The target is a PemK/MazF family toxin from a type II toxin-antitoxin system of Bacillaceae.

Target sequence: MKPRRVVVISSDDINQNDEFEYILVAPINTIKEQERNKDWYSILKDDEHPIYTYIPNEKFERYVDLSQTASIHKSLLLKKYNKVDQERWCVLEENLLHCLSLGIFEGDAPGD

Starting nanobody, numbered sequentially along the chain: QVQLVESGGGLVQAGGSLRLSCAASGSTSGLYTMGWYRQAPGKQREVVATSRSNGGTRYADSVKGRFTISRDNDKNTVDLQMNNLKPEDTADYYCRAVIYLSAPDIYSYWGQGTQVTVSS

Here is the predicted structure of the unmutated complex.
Amino acid sequence: MKPRRVVVISSDDINQNDEFEYILVAPINTIKEQERNKDWYSILKDDEHPIYTYIPNEKFERYVDLSQTASIHKSLLLKKYNKVDQERWCVLEENLLHCLSLGIFEGDAPGD
Amino acid sequence: QVQLVESGGGLVQAGGSLRLSCAASGSTSGLYTMGWYRQAPGKQREVVATSRSNGGTRYADSVKGRFTISRDNDKNTVDLQMNNLKPEDTADYYCRAVIYLSAPDIYSYWGQGTQVTVSS
């Protein structure tokens, strides 16, 4: 099984604190050439996809898939790459708010 | 299939205001984003403003503070209030709707466009 690229989406307060053994990640997938003529690619490139976030790269275009967000043990991280660019991170955060319905489902169901 | 009908374009003097409106009809289940794009002659189409179904909005830097997008989820309409218009705002303005059904089933639809001309 090959290692997979992920982005860490949990905060640095969790990521860098040795008392927390787990972090939240989402996978990063490479965009295949045959996908470039499809609607979802155009929508992705315009930053209008609610689940995928476009990540430019010199060799390969990629995207973050928030539907596959997972909690993993910190020991599973094999290699650290560059940080996601700040402008791209802001788009990812908008999608994260959508995907998690923050304020309703943060583990505290306050109206229930 | 979704149909988009724009209205409100026209000729206006610099410093003036216009309000664009767009109504979506047809198979509007999963209507996620409605927004406005524009294309001036000889230029690529660019985003102007978008409104997500959760209330999130995004604006191009060139229109922040002058344009306001608003959405009526009951009517499936999106409006663009354009204030303090400048000659560089002259373009064809297009409504776009993004329908999200699932991660692979996402589609966009475009209106026919409405012309905005801002004279000096």

Every structure and change in binding described here is predicted, not measured.

True or false: with tyrosine in place of Arg96 in its CDR3, the nanobody would outperform the starting design, our first reference.

Result: False, the two are predicted to tie. Arg96 forms a salt bridge with the target's Asp46, whereas tyrosine rests against its Glu48. The binder's Arg52 also loses a hydrogen bond to Asn95, but new CDR3 packing on the target's Ile51 and Asp39 may compensate. Arg96 stays.

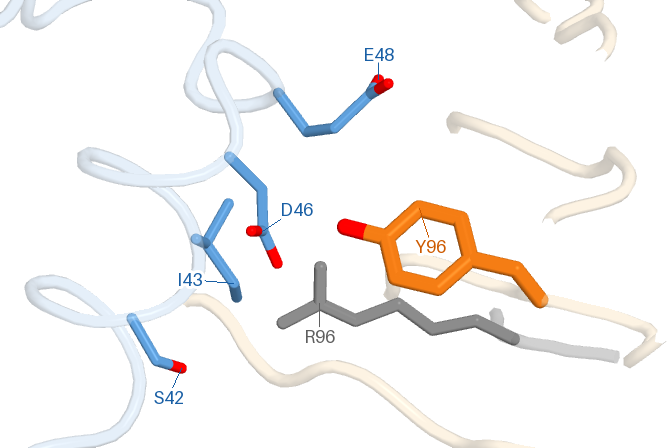
Tyrosine in place of Arg96 near the target's Asp46 and Glu48, with the old side chain gray, the new one orange and target residues blue. These views use one predicted model apiece and draw its polar contacts as dashes; the discussion ignores those that don't recur across predictions.

Do arginine in place of Thr33 (CDR1), serine in place of Arg96 and leucine in place of Ile106 (both CDR3) compromise binding?

Result: Yes, severely, in the prediction. The reference has the Arg96 salt bridge and Ile106 packed against the target's Trp40, Ile43 and His49. The variant cannot be placed on the target with confidence, so its contacts explain nothing, and no single mutation can be blamed.

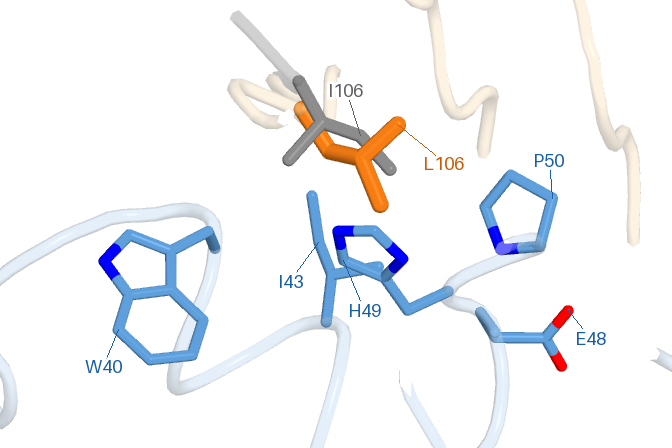
Leucine in place of Ile106 near the target's Trp40, Ile43 and His49, with the variant laid onto the earlier design's pose.

Would threonine in place of Ile106, alone, make a stronger or a weaker candidate?

Result: Neither; the computed binding seems equivalent. Threonine gives up the target's Trp40 but still meets Ile43 and His49, adding a hydrogen bond to the histidine. Like isoleucine, it branches at its first side-chain carbon, which may preserve the fit. Ile106 stays.

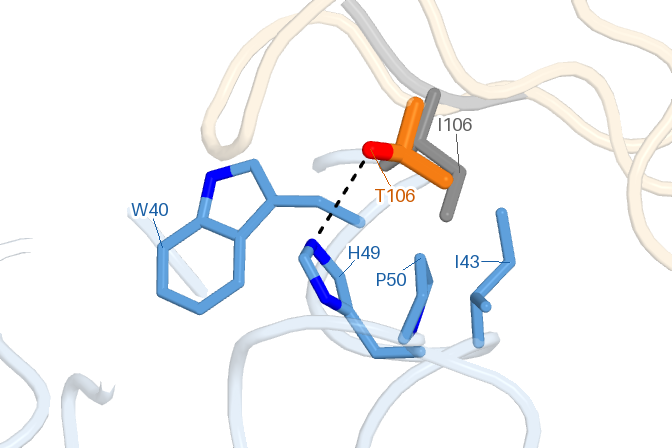
Threonine in place of Ile106 beside the target's Trp40, Ile43 and His49.

True or false: glycine in place of Asn54 (CDR2), with phenylalanine in place of Tyr100 and proline in place of Ala103 (both CDR3), strengthens binding.

Result: True, predicted binding improves. Asn54 only grazed the target's His98, and glycine makes no lasting contact. Phe100 covers the target's Pro50 and Ile51 as tyrosine did. Pro103 keeps alanine's contact with the target's Tyr52, adding packing on Ile51 and a backbone hydrogen bond to His49. Proline may steady the loop, though its contribution is not isolated. All three enter the reference.

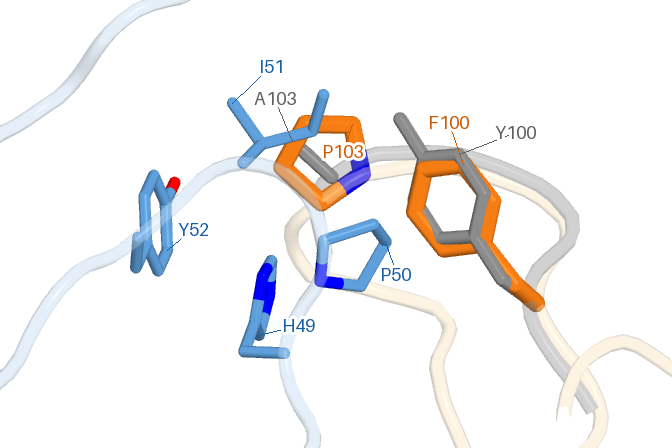
Phenylalanine in place of Tyr100 and proline in place of Ala103, by the target's His49, Pro50, Ile51 and Tyr52.

What's the verdict on valine in place of Arg52 (CDR2), tyrosine in place of Phe100 and arginine in place of Tyr107 (both CDR3)?

Result: Unfavourable, with weaker predicted binding. Valine loses arginine's hydrogen bond to the target's Asn95. Tyr100 stays on the target's Pro50 but trades Ile51 for a hydrogen bond to His98, while Arg107 lies against Asp39 as tyrosine did. The binder shifts and Pro103 loses its contacts, which may matter more than any one side chain.

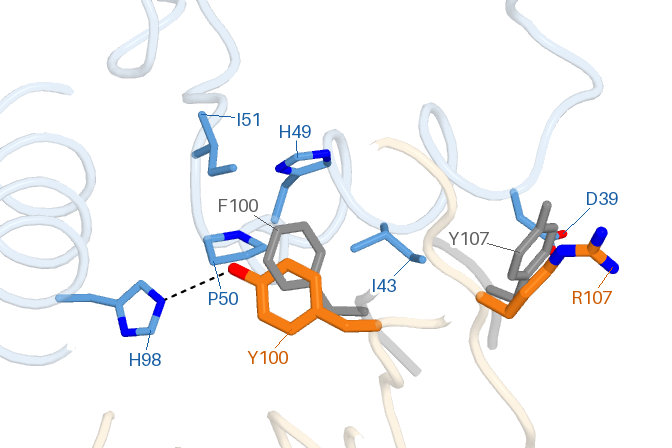
Tyrosine in place of Phe100 and arginine in place of Tyr107, with the target's Asp39, Pro50, Ile51 and His98.

True or false: the variant with serine in place of Thr33, in CDR1, would outperform the reference.

Result: True, it is predicted to do so. Threonine hardly reaches the target's Glu48, but serine hydrogen-bonds to it. The binder's Tyr37 and Val98 now pack against that glutamate too, and Arg96 gains a salt bridge to it. Removing a methyl group seems to let Glu48 settle among these partners. Ser33 joins the reference.

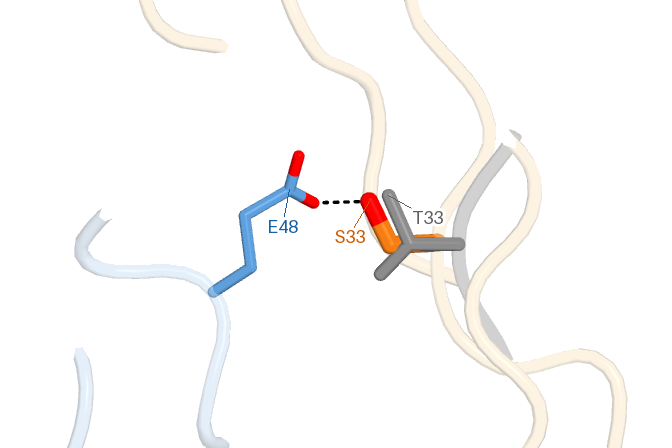
Serine in place of Thr33 beside the target's Glu48.

Does tyrosine in place of Ile106, in CDR3, compromise binding relative to the reference?

Result: Yes, predicted binding is far weaker. The ring leaves the target's Trp40 and Ile43 and lies on His49 and Pro50. The binder's Phe100 loses its packing, and Pro103 its hydrogen bond. Tyrosine probably fits poorly here and displaces the neighbouring loop.

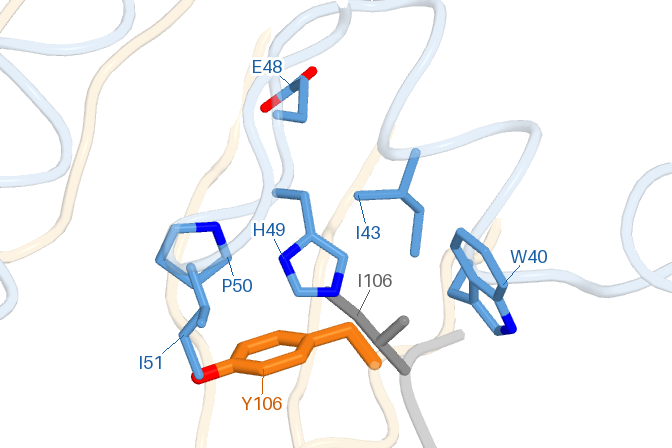
Tyrosine in place of Ile106 among the target's Trp40, Ile43, His49 and Pro50.

Would phenylalanine in place of Ser33, in CDR1, make a stronger or a weaker candidate?

Result: Much weaker, the prediction suggests. The hydrogen bond to the target's Glu48 gives way to simple packing. A bulky ring with no hydroxyl is likely a poor neighbour for an enclosed carboxylate.

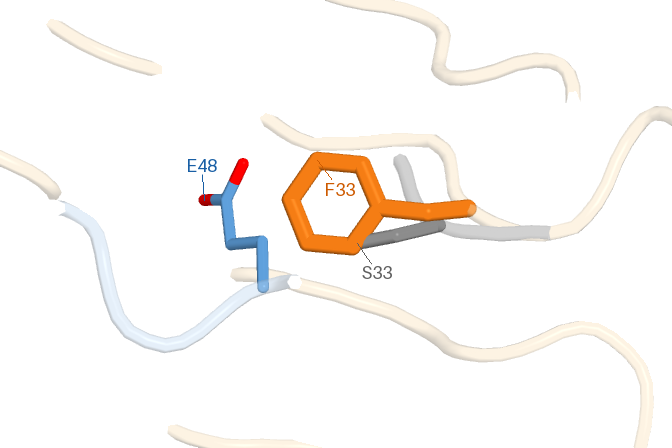
Phenylalanine in place of Ser33 next to the target's Glu48.

True or false: leucine in place of Tyr107, in CDR3, strengthens binding.

Result: False; modelled binding gets weaker. Leucine still touches the target's Asp39, but the binder's Pro103 loses its hydrogen bond to His49 and its packing on Ile51. The aromatic ring may help hold CDR3 in position.

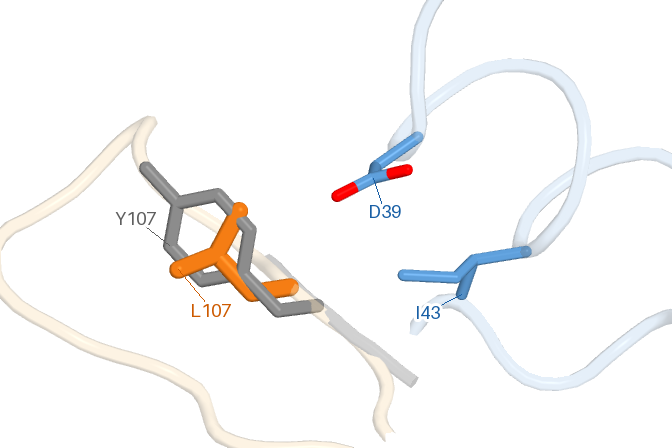
Leucine in place of Tyr107 near the target's Asp39 and Ile43.

What's the verdict on threonine in place of Ser33 (CDR1), alanine in place of Gly56 (CDR2) and alanine in place of Tyr107 (CDR3)?

Result: Strongly unfavourable, with much weaker computed binding. The target's Glu48 loses its hydrogen bonds with Ser33 and the framework's Tyr37, turning instead to the binder's Thr50. Ala107 only brushes the target's Asp39 and Ile43, and Ala56 adds just a faint touch on Glu94. Earlier rounds cast suspicion on positions 33 and 107, but their shares are unknown.

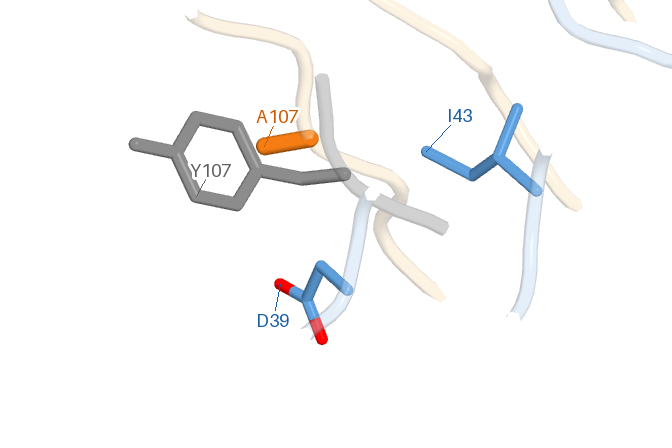
Alanine in place of Tyr107 near the target's Asp39 and Ile43.

True or false: lysine in place of Gly55 (CDR2), with glycine in place of Pro103 and leucine in place of Tyr107 (both CDR3), would outperform the reference.

Result: False, the variant is expected to underperform. Where Gly55 had no stable contact, lysine reaches the target's Glu94 and His98 and hydrogen-bonds to Asn95. Leu107 stays on Asp39, but Gly103 keeps none of proline's contacts, and the binder shifts. The CDR2 gains apparently cannot offset the losses elsewhere.

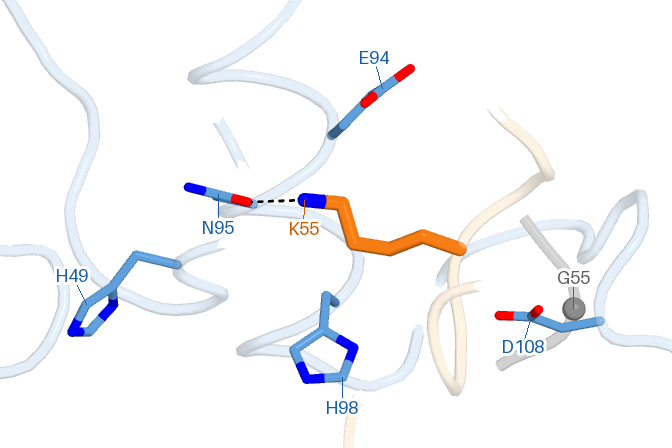
Lysine in place of Gly55 by the target's Glu94, Asn95 and His98, with the old binder laid onto the new pose.

Does glutamate in place of Arg96, in CDR3, compromise binding?

Result: Yes, it is predicted to. Arginine forms salt bridges with the target's Asp46 and Glu48. Glutamate loses both and puts a negative charge near Glu48. Since neutral tyrosine was tolerated before Ser33 arrived, repulsion may be part of the cost.

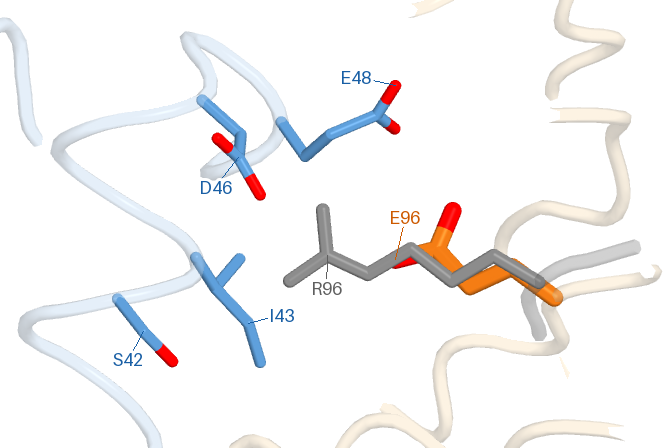
Glutamate in place of Arg96 near the target's Asp46 and Glu48.

Would serine in place of Tyr32 (CDR1), aspartate in place of Gly56 (CDR2) and threonine in place of Ile106 (CDR3) make a stronger or a weaker candidate?

Result: Weaker, going by the prediction. Tyr32 covers the target's Pro50 and His98, whereas serine scarcely meets Pro50. Asp56 adds only a glancing contact with His98. Thr106 trades packing on the target's Trp40 for a backbone hydrogen bond with it, and also bonds to His49. Threonine alone was neutral earlier, so the lost ring or the added acid seems the likelier cause.

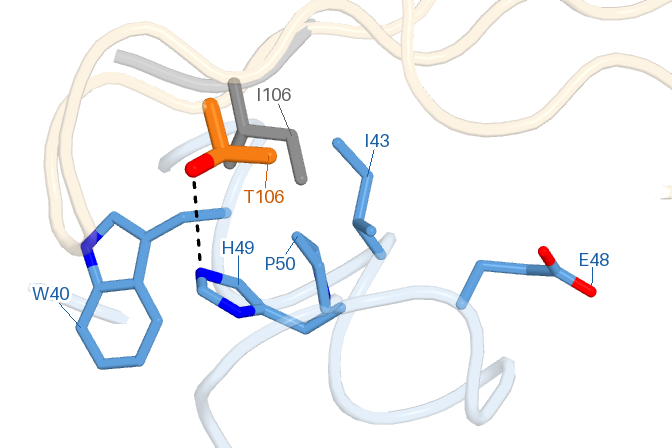
Threonine in place of Ile106 with the target's Trp40, Ile43 and His49.

True or false: leucine in place of Ile106, alone, strengthens binding.

Result: False; predicted binding drops sharply. Leucine keeps the target's Ile43 and His49 but leaves Trp40 for Pro50, and the binder's Pro103 loses its hydrogen bond and its packing on Tyr52. Tyrosine caused a similar disturbance, while threonine was tolerated. Branching close to the backbone therefore seems to matter more than hydrophobicity.

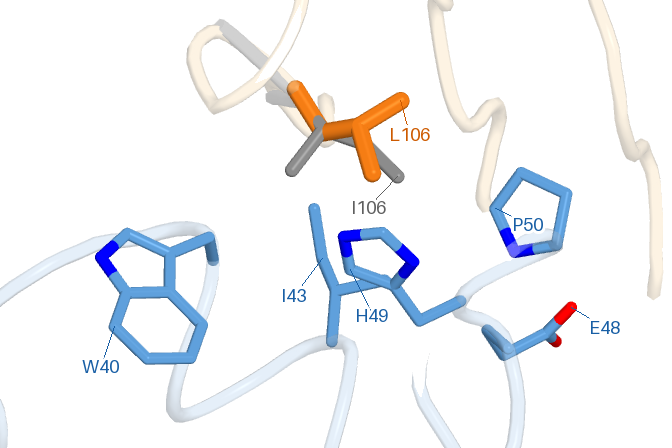
Leucine in place of Ile106 among the target's Trp40, Ile43, His49 and Pro50.

What's the verdict on lysine in place of Arg52 (CDR2), alanine in place of Val98 and asparagine in place of Ser108 (both CDR3)?

Result: Unfavourable, as modelled binding weakens. Lysine swaps arginine's hydrogen bonds to the target's Asn95 and Glu94 backbone for a salt bridge with Glu94 and a bond to the Asp47 backbone. Asn108 stays on the target's Ile43 and adds a backbone hydrogen bond to Asp39. Ala98 loses most of valine's packing on Ile43 and Glu48, and the binder's Tyr37 lets go of Glu48. Loosening around that glutamate is one plausible cause.

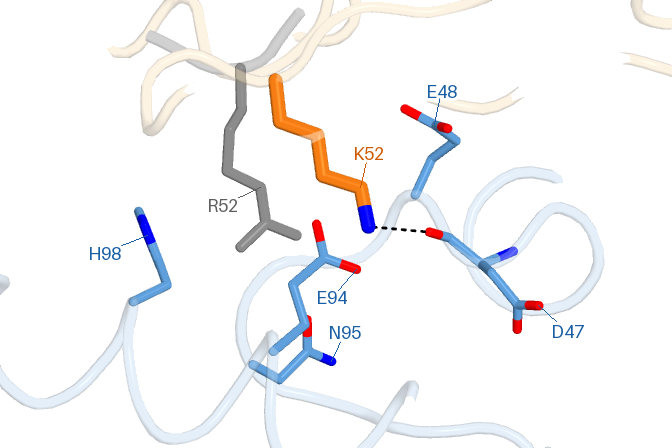
Lysine in place of Arg52 near the target's Asp47, Glu48, Glu94 and Asn95.

True or false: the variant with arginine in place of Pro104, in CDR3, would outperform the reference.

Result: True, the prediction puts it ahead. Proline only skims the target's Trp40. Arginine packs against the target's Trp40 and Tyr52, hydrogen-bonds to its Tyr52 and Tyr63, and forms a salt bridge with Glu35. A long, positive side chain appears well suited to this aromatic patch with an acid within reach. Arg104 joins the reference.

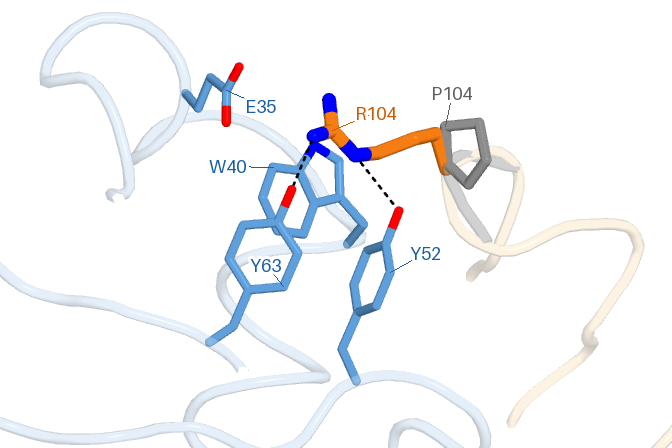
Arginine in place of Pro104 with the target's Glu35, Trp40, Tyr52 and Tyr63.

Does phenylalanine in place of Tyr107, in CDR3, compromise binding?

Result: No, it is predicted to match the reference. Both rings lie against the target's Asp39. Set beside the leucine result, this suggests that the ring matters and the hydroxyl is dispensable. Tyr107 stays.

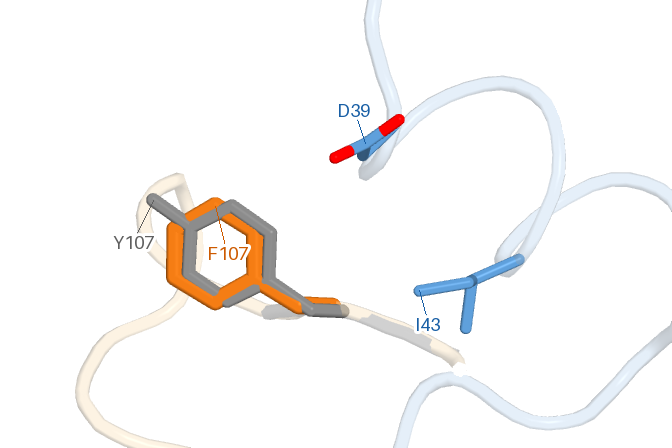
Phenylalanine in place of Tyr107 near the target's Asp39 and Ile43.

Would isoleucine in place of Ser108, in CDR3, make a stronger or a weaker candidate?

Result: Weaker, as computed. Isoleucine keeps serine's contact with the target's Ile43 and adds packing and a backbone hydrogen bond with Asp39. However, the binder's Tyr37 loses its hydrogen bond to Glu48, and Val98 its packing there. The added bulk may unsettle this more valuable cluster.

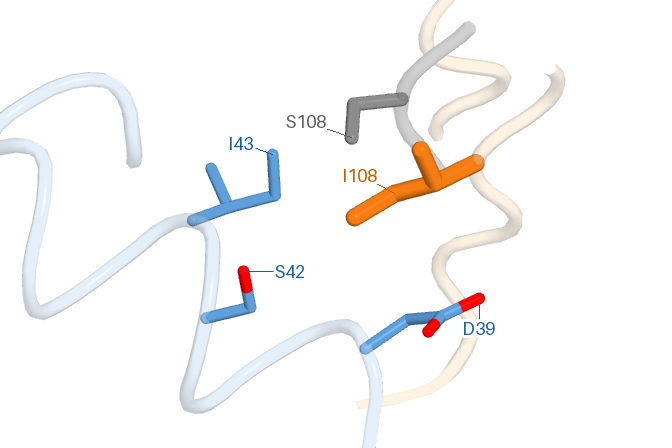
Isoleucine in place of Ser108 by the target's Asp39, Ser42 and Ile43.

The best design is thus the reference carrying Ser33, Gly54, Phe100, Pro103 and Arg104. It is predicted to bind far better than the start, with moderate confidence in its modelled interface.

Final sequence: QVQLVESGGGLVQAGGSLRLSCAASGSTSGLYSMGWYRQAPGKQREVVATSRSGGGTRYADSVKGRFTISRDNDKNTVDLQMNNLKPEDTADYYCRAVIFLSPRDIYSYWGQGTQVTVSS

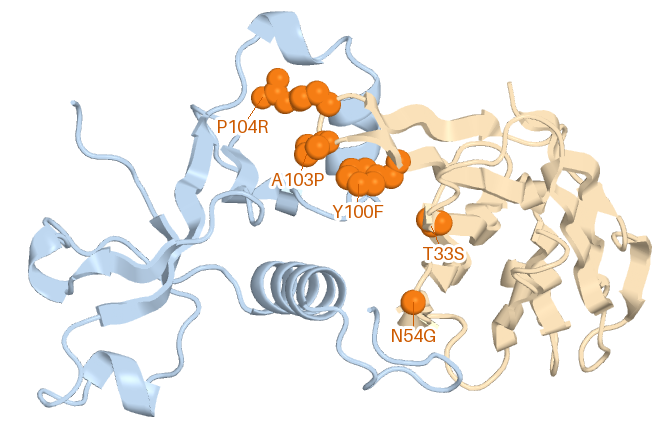
The whole final complex, with the target pale blue, the binder pale orange and side chains that differ from the start as orange spheres.

So what does this target want? The predictions favour surrounding its Glu48 with a small hydrogen-bond donor at binder position 33, supported by Tyr37, Val98 and Arg96, which also pairs with the target's Asp46. They favour a second arginine at 104, reaching the target's Glu35 and nearby aromatic rings. The best design also keeps Arg52 and Arg58 facing the target's Asp47, Glu94 and Asn95.

For packing, they favour isoleucine or threonine at 106 against the target's Ile43 and His49, an aromatic ring at 107 against Asp39, and serine at 108. The binder's Tyr32, Phe100 and Pro103 cover the target's stretch from His49 to Tyr52, though none was tested alone. The predictions argue against bulk at 33 or 108, an acid at 96, leucine or tyrosine at 106, and new contacts gained at the expense of the Glu48 cluster or the hold of Pro103.